Interviewer: A phenylalanine sits on a loop of FliW, the flagellar assembly factor from Bacillales. How does our small helical binder meet it?

The target: MNIKTKYSGDAEIKEENIINFEQGIPSFETEKEFILLPFSEEPSAFYILQSIHTAGLALVVMTPFSFFPDYTAKLSDQTIEALQIEKEEDVALFVVLTLRDTLETSTANLRGPIVINSAVQQGKQIVLNESDYHTKHNLKALEASGKKEG

The starting binder: GIREKIKKLGEEYYKELKKVRKRLEKLKDKEEIRKLYKELEKIAEKYDKRFEAMEKKAKEEKVSKADYNFFLLVFLVFEEFVGSLEDEMERLLQ

Structure prediction before any mutation:
């Protein structure tokens, strides 16, 4: 099927790749169908979570472990049930980026990750109430991350 | 290394976009805003080519995943900066 995307115009997608957000996403509770698009042809940490129905609604998300290797998200029993999680390996975590005009003004929401169960294509944005994570982690700190590879 | 090249490219791009932002803040005439919009498009095209060239070189040199992710992060920040300026100009031209 064809959809309109915020960043790439028309895109052909497979219906089996559509992710259902039963309760939408906070501030967009009526948007219930999204697709996760790689940002780059090369494997990378960055994806676009694109609404199927609203071309202007797309979230820039990243895998948190590439920049925050100790990142952990303990899922509540309610989240596990809502997403029909049976295997840890089917669970993917993404954090939403709020991009501005510099790395210093741009942030990542480590407190509110998006959880996707790829086995049943269900997703939810959760809140990690019992963590020290914040909703606005400054992206300037990522400038130095990853320097240890050889 | 590539991170220093990325930072330098970003500093140059930021300076050009910041000038566009400052001019936009002072403009009220729609025709002048349309001219500035075209200037922004030329600036964006210039740096898109430079980012593409840097990405091609990064692939040829097989830079680390961390360096490639940093390159993409910087590119994403500038895509947002340009997009925000375009959105403001489009709003003012309505």
């Amino acid at each position: 099927m064809n959809i309109k995307t915020k960043y790439s115009g028309d895109a052909e997608i497979k219906e089996e790749n559509i992710i259902n957000f039963e309760q939408g996403i906070p501030s967009f509770e009526t948007e219930k169908e999204f697709i996760l698009l790689p940002f780059s042809e090369e494997p990378s940490a960055f994806y676009i979570l694109q609404s199927i129905h609203t071309a202007g609604l797309a979230l820039v998300v990243m895998t948190p472990f590439s920049f925050f290797p100790d990142y952990t998200a303990k899922l509540s029993d309610q989240t596990i049930e809502a997403l029909q999680i049976e295997k840890e390996e089917d669970v993917a975590l993404f954090v939403v980026l709020t991009l501005r005009d510099t790395l210093e003004t741009s942030t990542a929401n480590l407190r509110g990750p998006i959880v996707i169960n790829s086995a049943v294509q269900q997703g939810k944005q959760i809140v990690l109430n019992e963590s020290d994570y914040h909703t606005k982690h400054n992206l300037k700190a990522l400038e130095a991350s990853g320097k240890k590879e050889g | 290394g590539i991170r220093e090249k990325i930072k330098k490219l970003g500093e140059e791009y930021y300076k050009e976009l910041k000038k566009v932002r400052k001019r936009l803040e002072k403009l009220k005439d729609k025709e002048e805003i349309r001219k500035l919009y075209k200037e922004l498009e030329k600036i964006a095209e210039k740096y898109d080519k430079r980012f593409e060239a840097m990405e091609k070189k990064a692939k040829e040199e097989k830079v680390s995943k961390a360096d490639y992710n940093f390159f993409l992060l910087v590119f994403l920040v500038f895509e947002e900066f340009v997009g925000s300026l375009e959105d403001e100009m489009e709003r003012l031209l309505q």

Designer: That is target F39, which lies against the binder's third helix. Every structure here is computed, and every outcome is a prediction from a modelled interface, not a measurement.

Interviewer: What do the binder mutations Y14H and F81L do?

Designer: Y14 rests on target T102, and F81 on target D101. The variant ranks lower. L81 keeps its contact, but H14 only grazes those two residues, so smaller side chains may cover this loop less well.

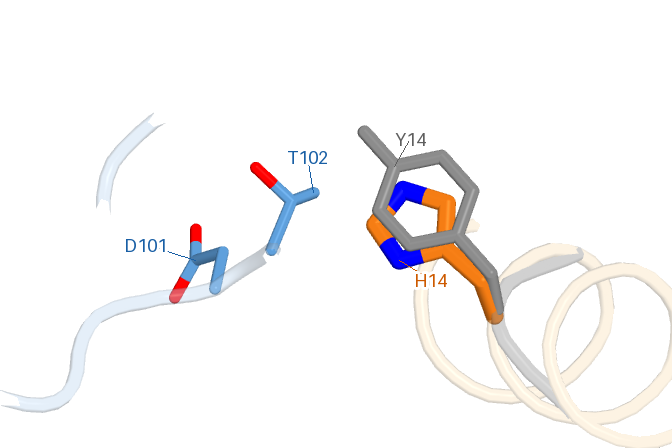
Y14H beside target D101 and T102, with the old side chain gray, the new one orange and the target's residues blue. These views use one predicted model apiece and draw its polar contacts as dashes; the description keeps to bonds found in a majority of the models.

Interviewer: And A66G, L76E and F81L?

Designer: A66 brushes target S145 and G146, L76 nestles among target F39, F46, V60 and L99, and F81 meets target D101. Together they are predicted to weaken binding greatly, leaving no reliable pose. Burying glutamate's charge among hydrophobic residues is a likely cost.

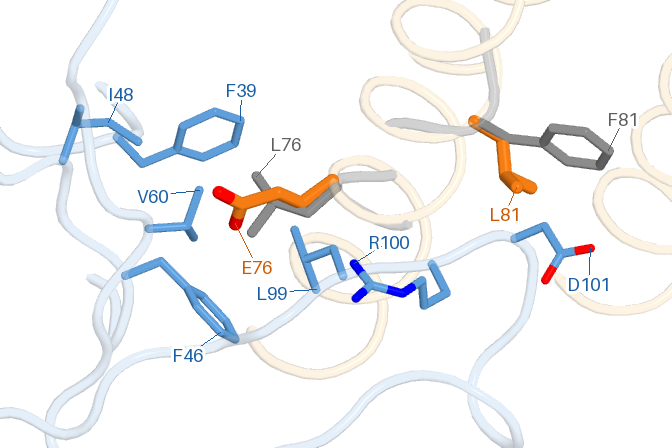
L76E and F81L overlaid on the parent's pose, near target F39, F46, V60 and D101.

Interviewer: What about R3I with F75M?

Designer: R3 hydrogen-bonds to the target backbone at E143 and S145, while F75 lies against target F39. This pair is expected to hurt. Neither replacement holds a steady contact: isoleucine's side chain cannot hydrogen-bond, and methionine may suit F39 less than a flat ring does.

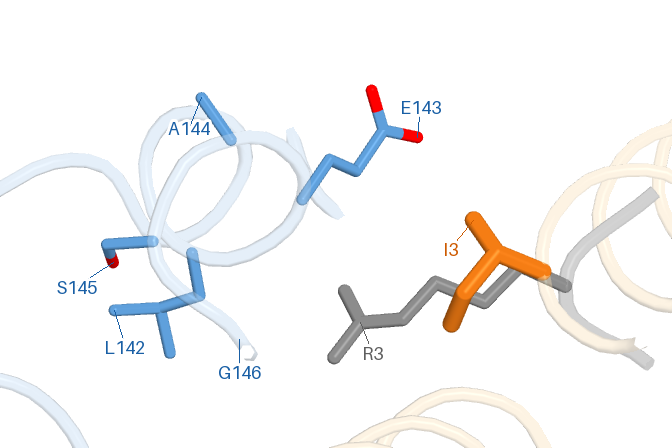
R3I beside target L142, E143 and S145.

Interviewer: How do K59E and L73H fare?

Designer: K59 forms a salt bridge with target E42, and L73 sits against target F46, L103 and L142. The variant ranks far lower, and its placement is uncertain. Glutamate would probably repel E42, while histidine brings polar atoms into an oily patch.

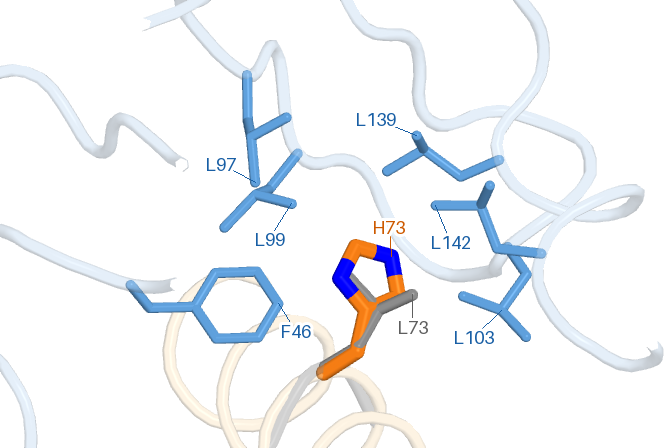
L73H overlaid on the parent's pose, among target F46, L103 and L142.

Interviewer: Suppose we combine S64K, F75N and L76F.

Designer: S64 has no lasting target contact, while F75 and L76 share target F39. Predicted binding is much weaker. K64 and N75 engage nothing steadily, F76 loses target F46, and binder Y68 loses its hydrogen bond to target S40. Less cover on F39 and a bulkier neighbour could both contribute.

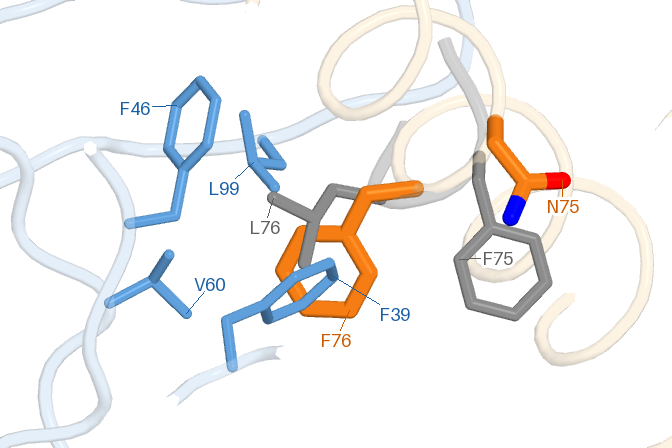
L76F and F75N near target F39, F46, V60 and L99.

Interviewer: What happens with K59N, N69W and L73I?

Designer: K59 pairs with target E42, and L73 occupies the hydrophobic patch. N69 hydrogen-bonds to the backbone of target A45, beside F46 and F67. The mutations are expected to reduce affinity sharply. No trustworthy pose emerges, but the salt bridge is forfeited and tryptophan may be too large for asparagine's space.

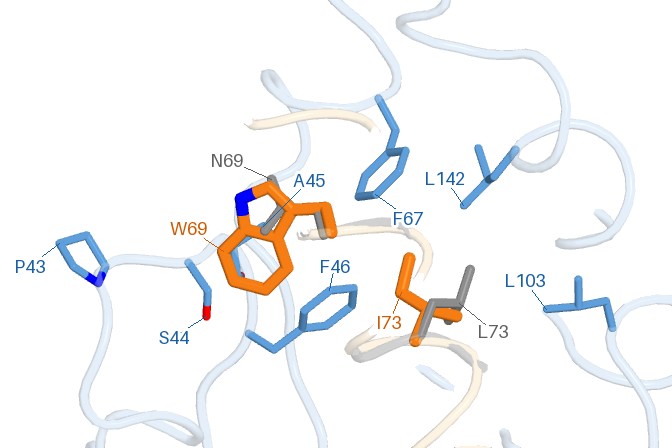
N69W and L73I overlaid on the parent's pose, near target A45, F46, F67 and L103.

Interviewer: And L76V, V77I and E80L?

Designer: L76 reaches target F39, F46, V60 and L99; V77 touches target D101 and T102; E80 lies along target L99 and R100. This variant ranks far below the parent sequence, with no dependable pose. Valine may fall short of the patch, and leucine removes a negative charge near R100.

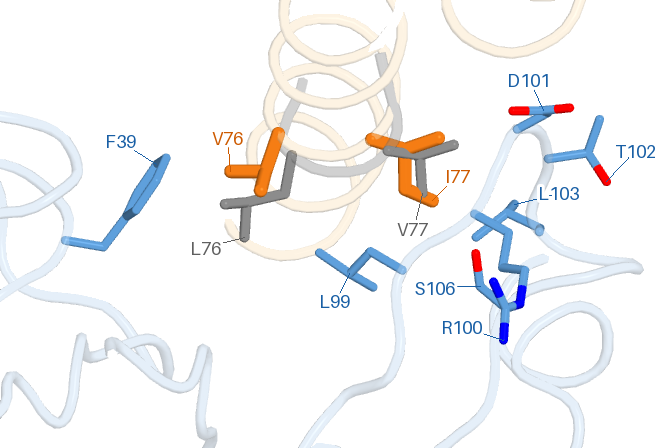
V77I and L76V near target F39, L99, D101 and T102.

Interviewer: What of F70L, L73R and F81R?

Designer: F70 covers target L103 and E143, L73 shares L103, and F81 meets target D101. They are predicted to impair binding severely. The model cannot place the binder with confidence, plausibly because arginine at 73 pushes a charge into hydrophobic surroundings.

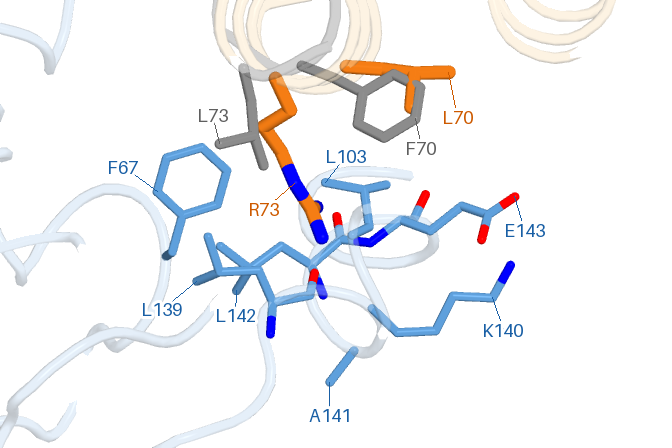
L73R and F70L overlaid on the parent's pose, near target L103, L142 and E143.

Interviewer: How about K65M with E80H?

Designer: K65 makes no steady target contact, and E80 lies along target L99 and R100. The pair is predicted to strengthen binding and becomes the parent sequence. M65 settles on target P43, while H80 keeps both contacts and adds a hydrogen bond to L99's backbone. Either the nonpolar contact or the new bond could explain the gain.

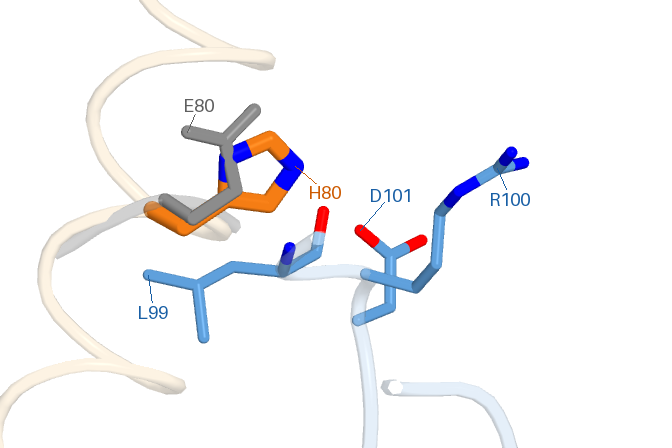
E80H beside target L99, R100 and D101.

Interviewer: From there, what do N69F and F81R do?

Designer: N69 bonds to the backbone of target A45, and F81 rests on target D101. They are expected to hurt badly, and no convincing pose remains. Phenylalanine cannot supply that hydrogen bond and may crowd the site. Arginine could in principle pair with D101, but nothing here shows that.

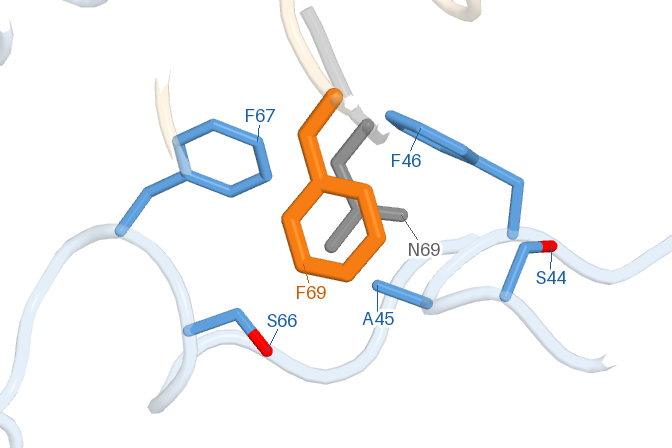
N69F near target A45, F46 and F67.

Interviewer: And A66V, F70Y and F81L?

Designer: A66 now touches target G146, F70 spans target L103, L142 and E143, and F81 meets target D101. The variant ranks lower. L81 keeps D101, but V66 only skims target S66 and S145, and Y70 retains just E143. Losing contact with the two leucines may matter.

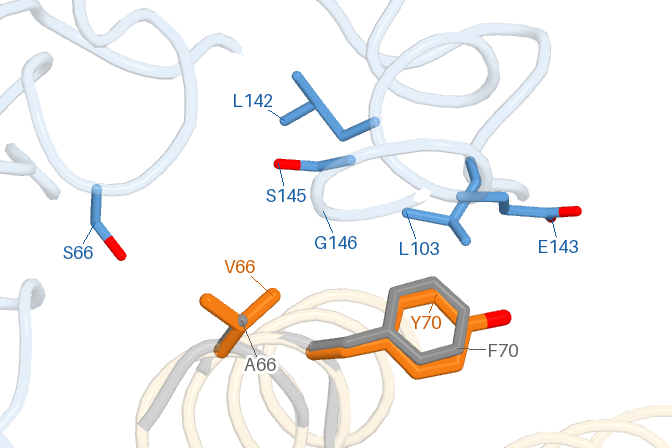
F70Y and A66V near target S66, L103, L142 and E143.

Interviewer: What follows from R3E, Y68K and N69S?

Designer: R3 bonds to the target backbone at L142, E143 and S145, Y68 to target S40, and N69 to the backbone of target A45. A large drop in affinity is expected, with the pose unresolved. All these bonds are at risk, and E3 would put like charges together near E143.

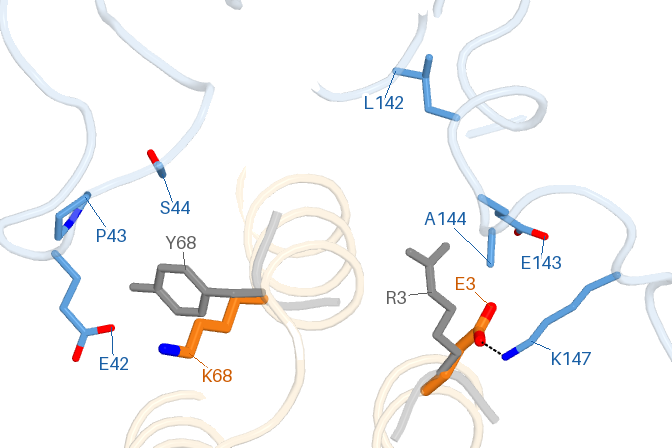
R3E and Y68K near target E42, S44 and E143.

Interviewer: Take R21K, L73Q and L76M.

Designer: R21 forms a salt bridge with target D101, while L73 and L76 flank target F46. This combination ranks much lower and yields no credible pose. Lysine keeps the charge and methionine stays nonpolar, so I suspect polar glutamine most, though its effect isn't isolated.

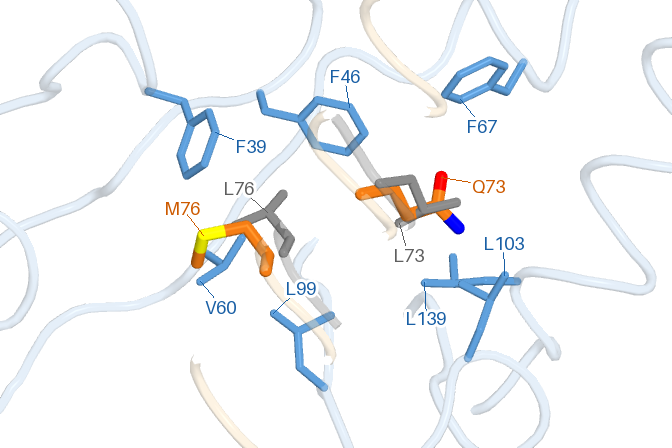
L73Q and L76M among target F39, F46, V60 and L103.

Interviewer: What about R21L, F70L and V77T?

Designer: R21 pairs with target D101, F70 spans target L103, L142 and E143, and V77 touches target T102 and L103. They are predicted to impair binding heavily. L21 loses the salt bridge, L70 keeps only E143, and T77 makes glancing contacts. The losses probably add up.

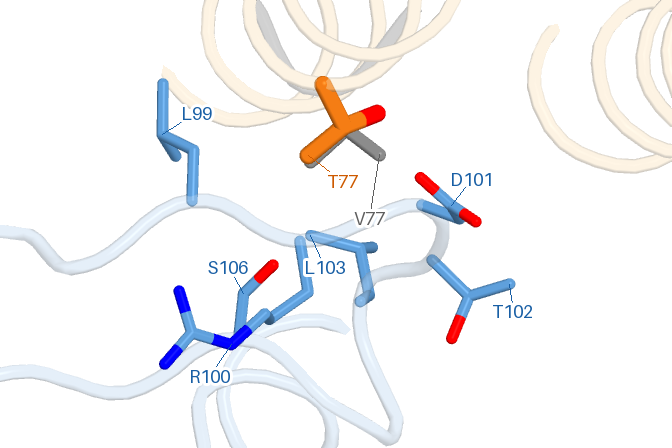
V77T near target L99, R100, L103 and S106.

Interviewer: And D48Q, E79L and D87E?

Designer: None of these binder residues steadily touches the target. The variant is expected to enhance affinity, and all three mutations join the parent sequence. L79 reaches target F39, and binder L72 gains target S40, while Q48 and E87 stay off the interface. Extra hydrophobic cover on F39 is the likeliest reason, though the others may contribute.

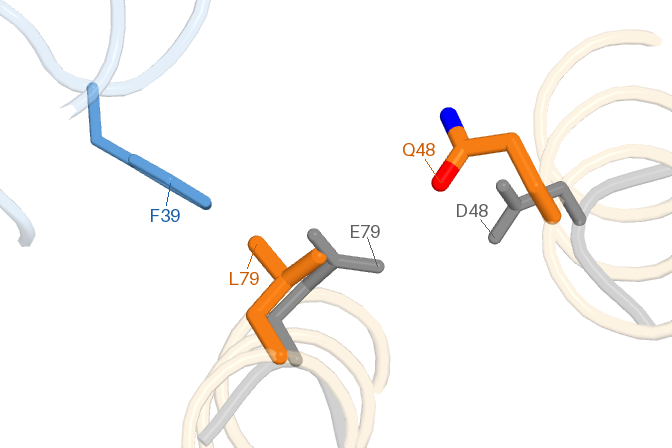
E79L and D48Q, with target F39.

Interviewer: How do R3G, A66G and L76F compare?

Designer: R3 bonds to the backbone of target E143, A66 touches target G146, and L76 meets target F39, F46 and V60. The variant ranks far lower. F76 keeps those contacts and adds target L99, but both glycines lose their hold and may loosen their helices.

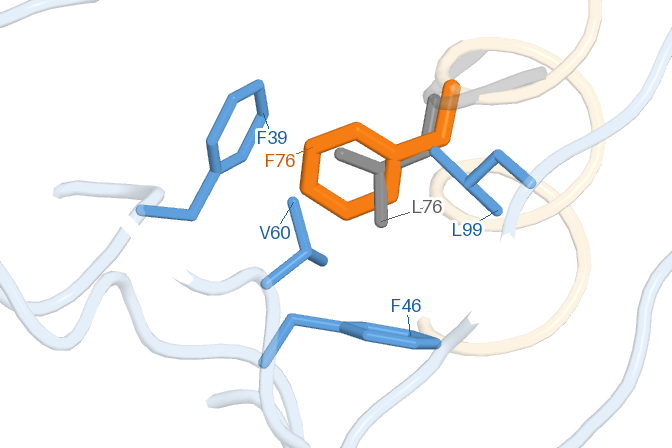
L76F among target F39, F46, V60 and L99.

Interviewer: Which design comes out best?

Designer: The one carrying D48Q, K65M, E79L, E80H and D87E. It ranks far above the start, with a confidently predicted interface.

Its sequence: GIREKIKKLGEEYYKELKKVRKRLEKLKDKEEIRKLYKELEKIAEKYQKRFEAMEKKAKEEKVSMADYNFFLLVFLVFLHFVGSLEEEMERLLQ

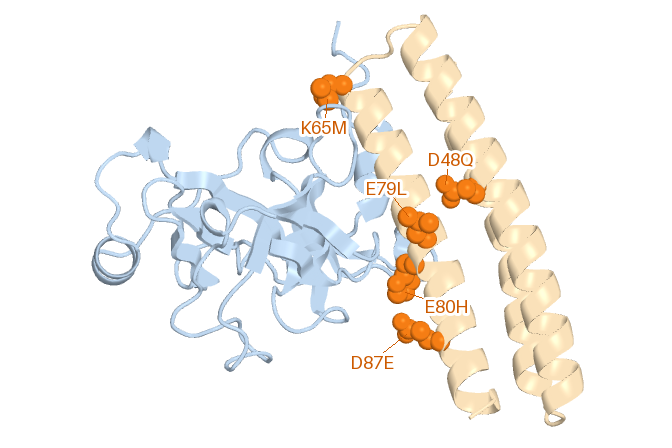
The final complex, with the target pale blue, the binder pale orange and the mutated side chains as orange spheres.

Interviewer: So what does this target want from a binder?

Designer: The predictions favor a hydrophobic face on the third helix. Binder L72, L73 and L76 cover target F46 and the surrounding patch, F70 meets target L103, and F75 and L79 lie against target F39. At the edges, they favor nonpolar M65 on target P43, with Y14 and V77 on target T102 and F81 on target D101.

Around that face, they favor polar partners: binder R3, N69 and H80 bonding to the target backbone, Y68 to target S40, and positive K7, R21 and K59 pairing with target E143, D101 and E42.

They argue against polar or charged side chains at binder positions 73 and 76, large rings at 69, and giving up those salt bridges. Since every variant combines mutations, each single preference remains an inference.